Q: A tryptophan near the start of the chain marks this site on a DUF4240 domain-containing protein, alongside other aromatic and acidic residues.

The target is: MNWTEYREQLTKNLDGLSSERKLDFAIEICEKLLPDYKAFYNEYKWGDLDSLADGLVLCKQNANGLDTDVKSIEKLISGIEKNTPDTADFGQVSGSLALNSAAVISETLNFILDNKNERILDIGCFSYDTVYFKIGESNPNLSDDEIEKESELESEINWQLEKTKYVA

The starting minibinder is: MKIRPAQAKFKLKKIAKKKEDLDEVIDELVSLYDEIYEANKGSDLLSVFFGFFEDAKEAALERRRQ

Predicted structure:
């Protein structure tokens, strides 16, 4: 399944999914990617781990049914965006992985505010891209088409589609 | 290092939200455009990236009207 086909299928799955399940899916991705930001932070001494951790705590509180203040969410989004590495400044793979880690937390907070499926779709795509970058780093001679056929990327796609599959 | 669609979209949205000097915003957009083009020239994904630029433009115009 190529990127376009994956994105189309995930879009369809999200149309039938409850907001609670969308948020749980997003939080699982946030947790899976967080170590990549931690590794970047420790390597380059740039950014702020607490900004991401605080954002994730608020996401989990919301998922548990606690009311979350809009101004608090907006402040966390702003803080995370300021601490998201720019690929122009950090062009190495670890910078892209750290960007993905920060971005998924920021987009999960935005989903809490607006409930838009596009947020969850982008979060899924960040997780896909993380696996894509890791394959490319471990296999520098693979073309883009070859990376898309790797078993680790197929496993990521299958995990996302199973997690977002409608259950009556 | 190849920039992927979700990263490009996120960066464009961040740029579109800035309330800073217009010249700085334009410089950042030009830099991002060049990064996307160099990383993806000859790819079928270029049209997807340019769709994200249109979305960012509409978001910025909507913010100016407010």

How is each candidate judged?

A: Against the parent, the best design so far. Structures and binding outcomes alike are computed from modelled interfaces, not measured.

Q: What happens to binding if I swap binder Ala39 to Arg?

A: Predicted binding increases greatly. Alanine, in helix 2, has no steady partner, whereas arginine hydrogen-bonds to the backbone of target Thr87. Its reach probably adds an anchor on that loop. This becomes the parent.

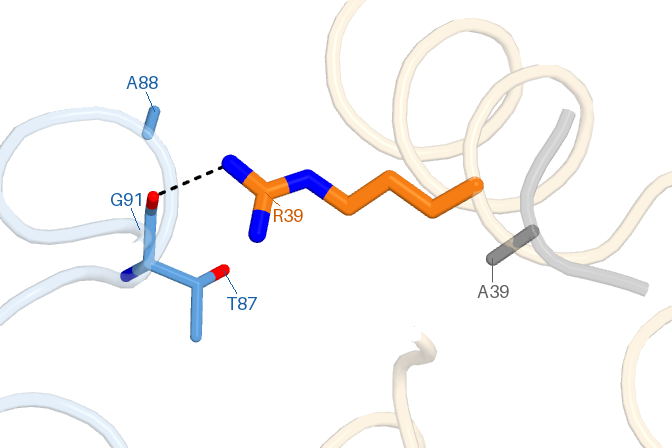
Ala39 to Arg, with the old side chain gray, the new one orange, and target Thr87, Ala88 and Gly91 blue. The close-ups each come from a single predicted structure, whose polar contacts are dashed; only those that persist from model to model count as bonds in the text.

Q: Does combining Lys2 to Arg, Arg4 to Met and Lys14 to Asp gain or lose affinity?

A: It loses much of its predicted affinity. Position 2 keeps its salt bridge to target Asp144, but Met4 cannot bridge to target Asp129, and Asp14 lets go of target Glu81. No single swap can be blamed here.

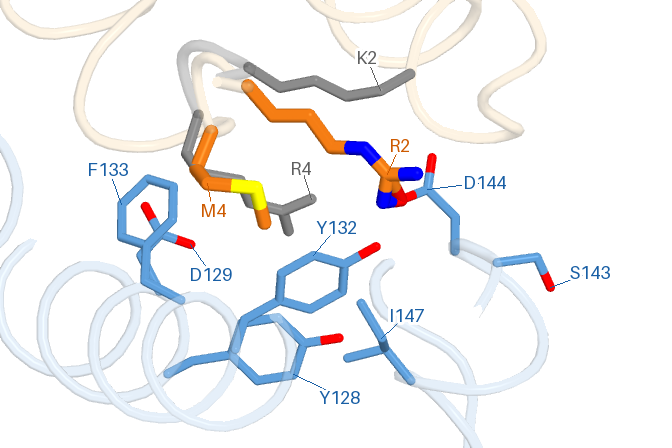
Arg4 to Met and Lys2 to Arg, with target Asp129, Tyr132, Phe133 and Asp144.

Q: Is Phe10 to Val an improvement on the parent?

A: No, a predicted step backward. The ring, in helix 1, lies against target Ala103, Ser106 and Phe126. Valine touches only Phe126, so it seems too short.

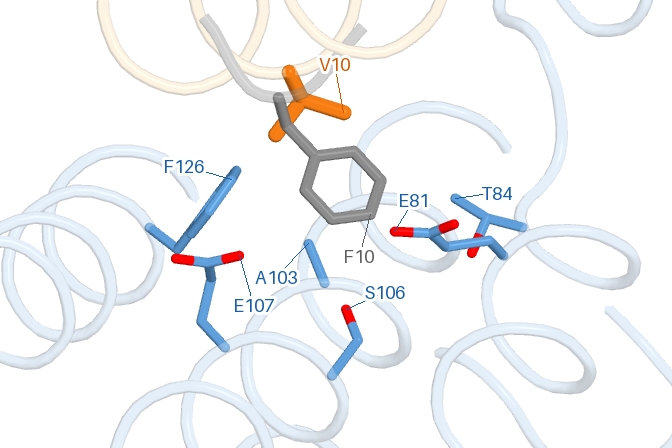
Phe10 to Val, with target Ala103, Ser106 and Phe126.

Q: Is Phe10 to Gly harmful or helpful?

A: Harmful, by prediction. Glycine keeps none of the ring's contacts, and binder Lys14 also loses target Glu81. Glycine may loosen the helix too.

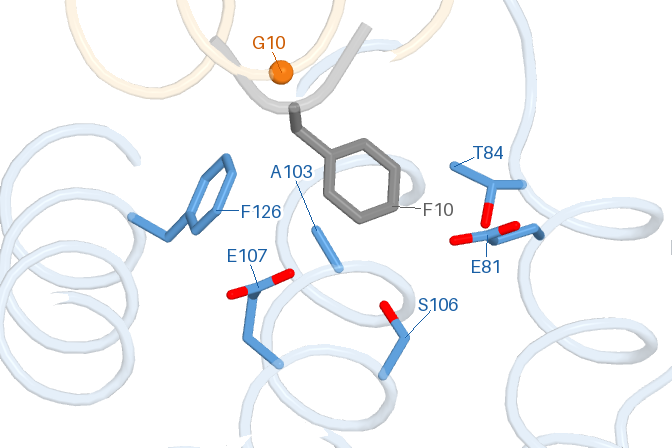
Phe10 to Gly, with target Glu81, Ala103 and Phe126.

Q: Would binding be better or worse after Lys2 to Tyr?

A: Worse, in the model. From the binder's opening loop, tyrosine still touches target Asp144, but a hydrogen bond replaces the salt bridge. The lost charge may matter.

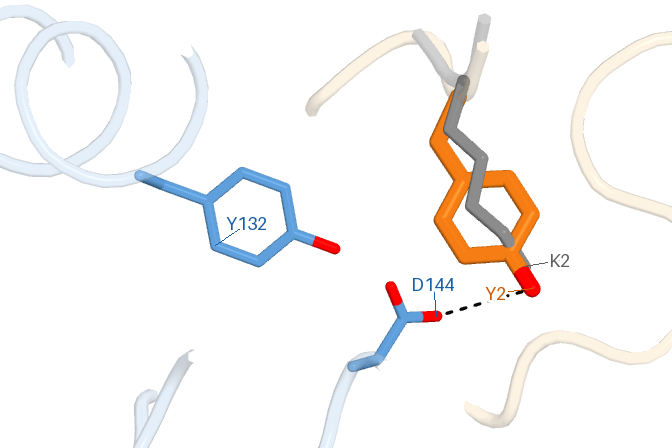
Lys2 to Tyr, with target Tyr132 and Asp144.

Q: Does Lys2 to Arg alone strengthen binding?

A: No, predicted binding gets much weaker. Arginine keeps the bridge to target Asp144 and adds one to Asp145, while neighbouring binder Met1 changes partners. These contacts don't explain the loss.

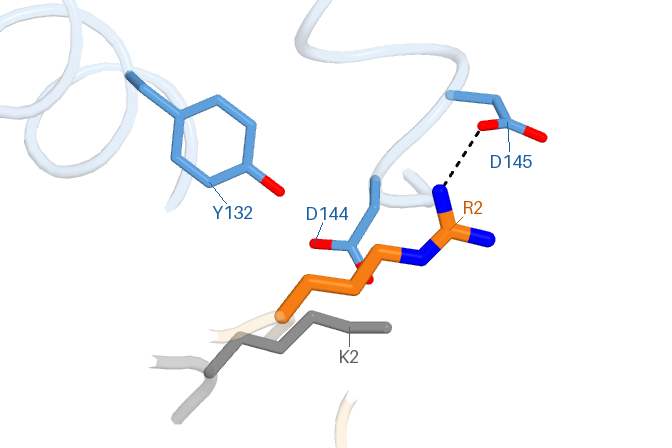
Lys2 to Arg, with target Tyr132, Asp144 and Asp145.

Q: What happens with Ala6 to Asp, Lys17 to Leu and Glu35 to Gln?

A: Computed binding decreases sharply. Ala6 sits against target Cys125 and Phe126, and aspartate there brings negative charge near target Asp122 and Asp129. Leu17 loses a salt bridge to target Glu81, and Gln35 loses hydrogen bonds to target Thr87 and Ala88. Any of these could contribute.

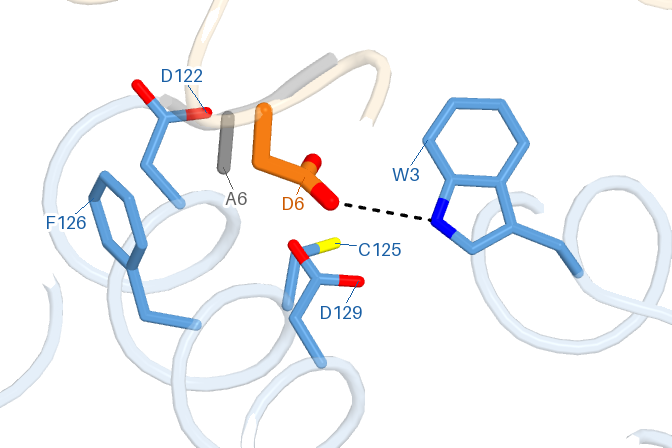
Ala6 to Asp, with target Asp122, Cys125, Phe126 and Asp129.

Q: Does Pro5 to Glu gain or lose affinity?

A: It is predicted to lose a lot. Proline, at the start of helix 1, rests on target Trp3. Glutamate trades that for a salt bridge with target Arg7, apparently a poor substitute for nonpolar contact between rings.

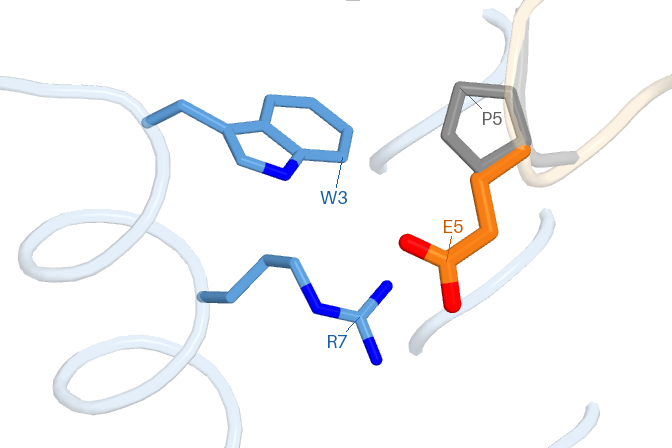
Pro5 to Glu, with target Trp3 and Arg7.

Q: Is Arg4 to Lys an improvement?

A: No, a step backward in the model. Lysine still lies against target Asp129, Tyr132 and Phe133, but the Asp129 salt bridge disappears. Arginine's longer, forked tip probably reaches the carboxylate better.

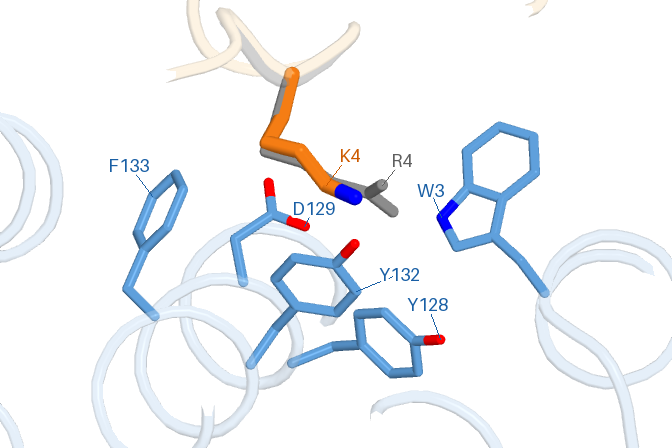
Arg4 to Lys, with target Asp129, Tyr132 and Phe133.

Q: Are Arg4 to Phe, Lys9 to Glu and Leu45 to Tyr together harmful or helpful?

A: Very harmful, the prediction says. Phe4 loses the bridge to target Asp129. Glu9 gives up bridges to target Glu118 and Asp122 for one to Arg7, and Asp122 may now repel it. Tyr45 stays on target Trp3 and adds a hydrogen bond to Glu148. Their separate effects are unknown.

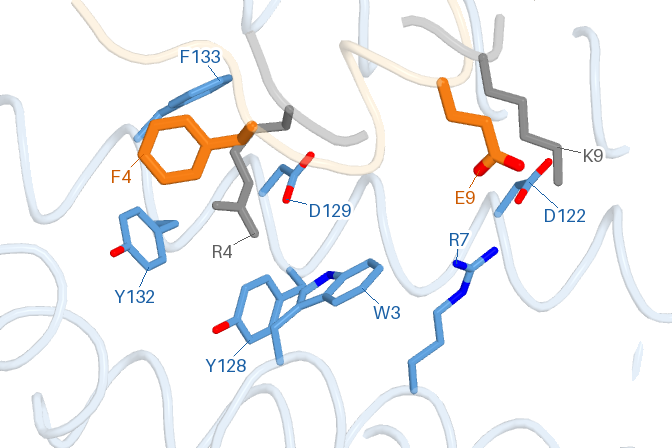
Arg4 to Phe and Lys9 to Glu, with target Arg7, Asp122 and Asp129.

Q: Would binding be better or worse after Phe10 to Arg?

A: Better, as modelled. Arginine gives up target Ala103 and Ser106 but stays against Phe126 and forms a salt bridge with Glu81. Its long stem and charged tip seem to suit this mixed surface. This candidate becomes the parent.

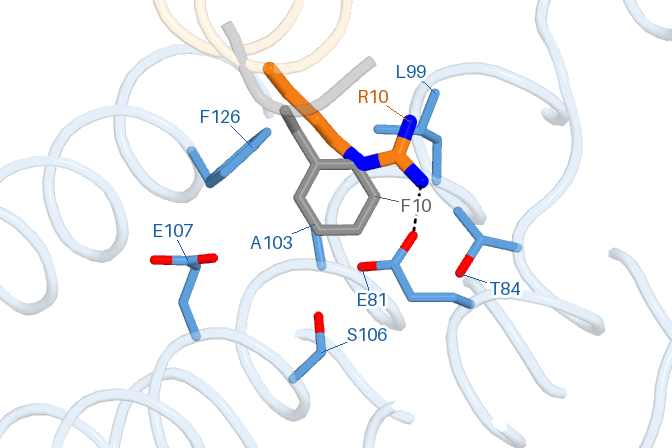
Phe10 to Arg, with target Glu81, Ala103 and Phe126.

Q: Do Met1 to Gln, Gln7 to Glu and Leu32 to Phe strengthen binding?

A: Yes, they strengthen predicted binding. Position 1 leaves target Phe133 and hydrogen-bonds to the Gly91 backbone. Position 7 shifts its hydrogen bonding from target Ser96 and Asn100 to Thr87, still touching Leu99. Phe32 has no steady target contact. The credit can't be divided, and all three carry forward.

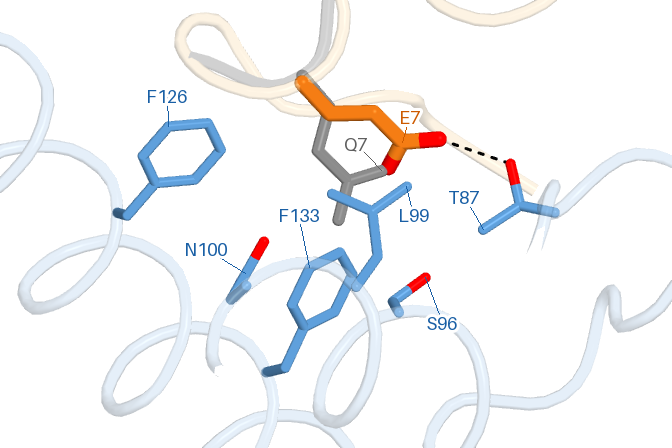
Gln7 to Glu, with target Thr87, Ser96, Leu99 and Asn100.

Q: What happens if I introduce Lys2 to Tyr, Lys9 to Ala and Lys13 to Arg?

A: Expected binding decreases steeply. The model cannot place this candidate reliably, so its contacts are unknown. The parent's lysines bridge to target Asp144, Glu118 and Asp122, so removing two positive charges is a plausible cause.

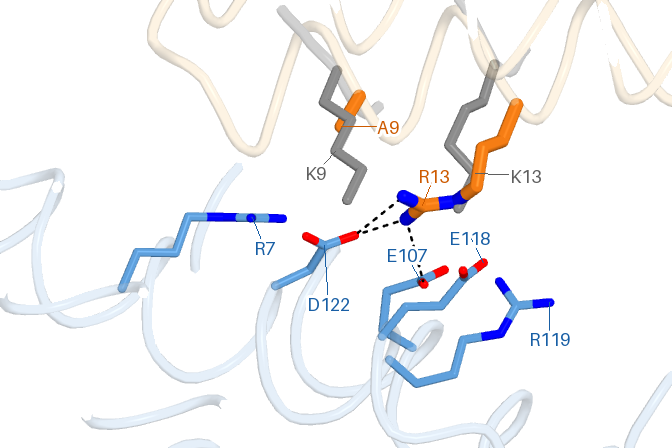
Lys13 to Arg and Lys9 to Ala, with target Glu118, Arg119 and Asp122.

Q: Does a candidate with Lys9 to Glu, Lys13 to Gln and Leu45 to Ser gain or lose affinity?

A: It loses heavily in predicted affinity. The lysines' bridges to target Glu118 and Asp122 vanish, Glu9 faces the like charge of Asp122, and Ser45 no longer reaches target Trp3. Both charge pairing and packing probably suffer.

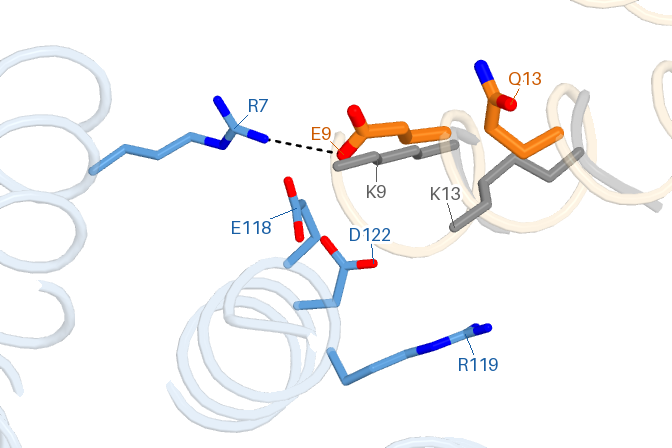
Lys9 to Glu and Lys13 to Gln, with target Glu118 and Asp122.

Q: Does Leu45 to Glu improve on the parent?

A: No, it is a large predicted step backward. Like leucine, glutamate touches target Trp3 from helix 3, but it brings an acid near target Glu148. Repulsion and a less oily partner for the tryptophan are likely costs.

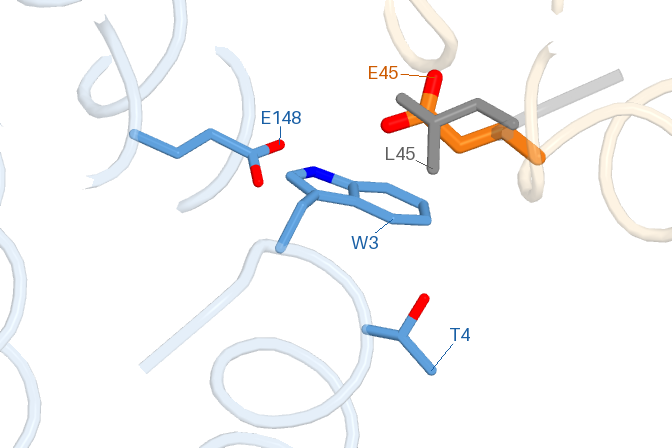
Leu45 to Glu, with target Trp3 and Glu148.

Q: Is combining Lys2 to Pro, Ala6 to Leu and Glu7 to Tyr harmful or helpful?

A: Strongly harmful, as computed. Pro2 loses the bridge to target Asp144. Leu6 loses a backbone hydrogen bond to target Asp129, and binder Arg10 comes off target Phe126, possibly through crowding. Tyr7 keeps glutamate's partners. No swap is isolated.

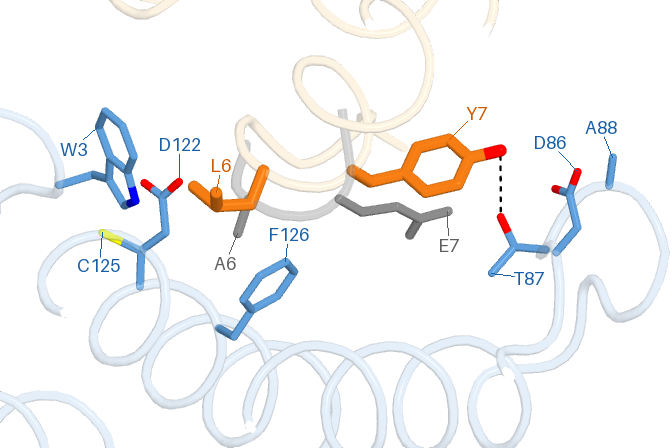
Ala6 to Leu and Glu7 to Tyr, with target Thr87, Cys125 and Phe126.

Q: Would binding be better or worse after Lys2 to Leu, Arg4 to Gln and Lys9 to Arg?

A: Much worse, by prediction, with no trustworthy bound arrangement to inspect. Neutralizing the partners of target Asp144 and Asp129 may be responsible.

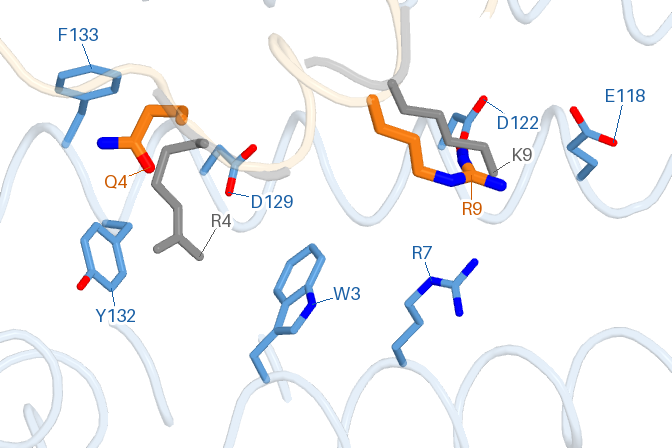
Arg4 to Gln and Lys9 to Arg, with target Glu118, Asp122 and Asp129.

Q: Do Arg10 to Tyr, Lys13 to Glu and Ser47 to Pro strengthen binding?

A: Yes, modelled binding strengthens, and all three are kept. In this parent, Arg10 touches target Thr84 and Phe126; tyrosine lies against Ala103 and Phe126. Glu13 loses a bridge to target Glu118 and sits near that acid, Glu107 and Asp122. Position 47 has no steady contact either way, while binder Lys11 regains a hydrogen bond to target Thr87. Aromatic packing may help, but the contacts only partly explain the gain.

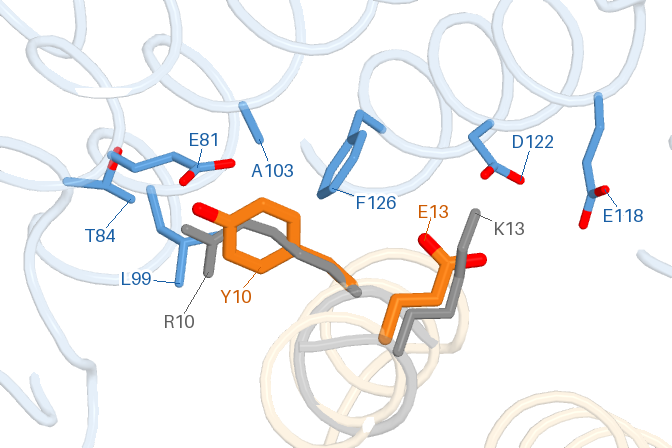
Arg10 to Tyr and Lys13 to Glu, with target Ala103, Glu118, Asp122 and Phe126.

Q: Which design comes out best?

A: That last candidate, predicted to bind far better than the start, with a confidently modelled interface. It carries Gln1, Glu7, Tyr10, Glu13, Phe32, Arg39 and Pro47.

Its sequence is: QKIRPAEAKYKLEKIAKKKEDLDEVIDELVSFYDEIYERNKGSDLLPVFFGFFEDAKEAALERRRQ

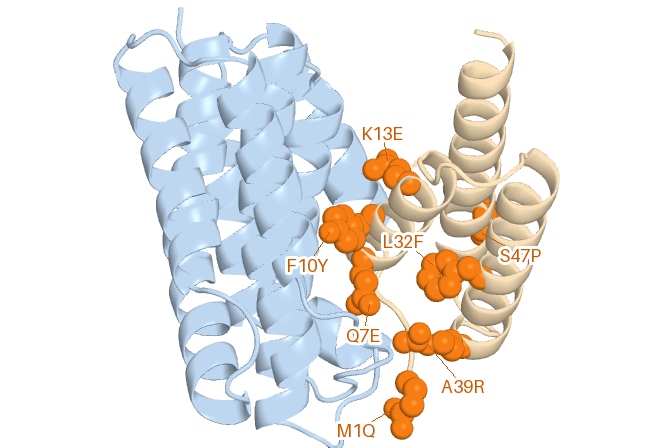
The final complex, with the target pale blue, the binder pale orange, and side chains that differ from the start as orange spheres.

Q: What does this target want from a binder?

A: The predictions favor positive side chains facing its acids: binder Lys2 at target Asp144, Arg4 at Asp129, and Lys9 at Glu118 and Asp122, though Lys9 is only ever swapped in combination. Shape counts too, since lysine and arginine are not interchangeable at 2 or 4.

They also favor nonpolar cover for target Trp3, supplied by binder Pro5 and Leu45 beside the untested Val48. Position 10 suits a large side chain against target Phe126, either aromatic or arginine. Arginine at 39, which reaches the target's Thr87 loop, gives the largest predicted gain.

They disfavor acids at binder positions 5 and 45, small residues at 10 and, on evidence from combined swaps only, an acid at 9 or a bulky or acidic replacement for Ala6.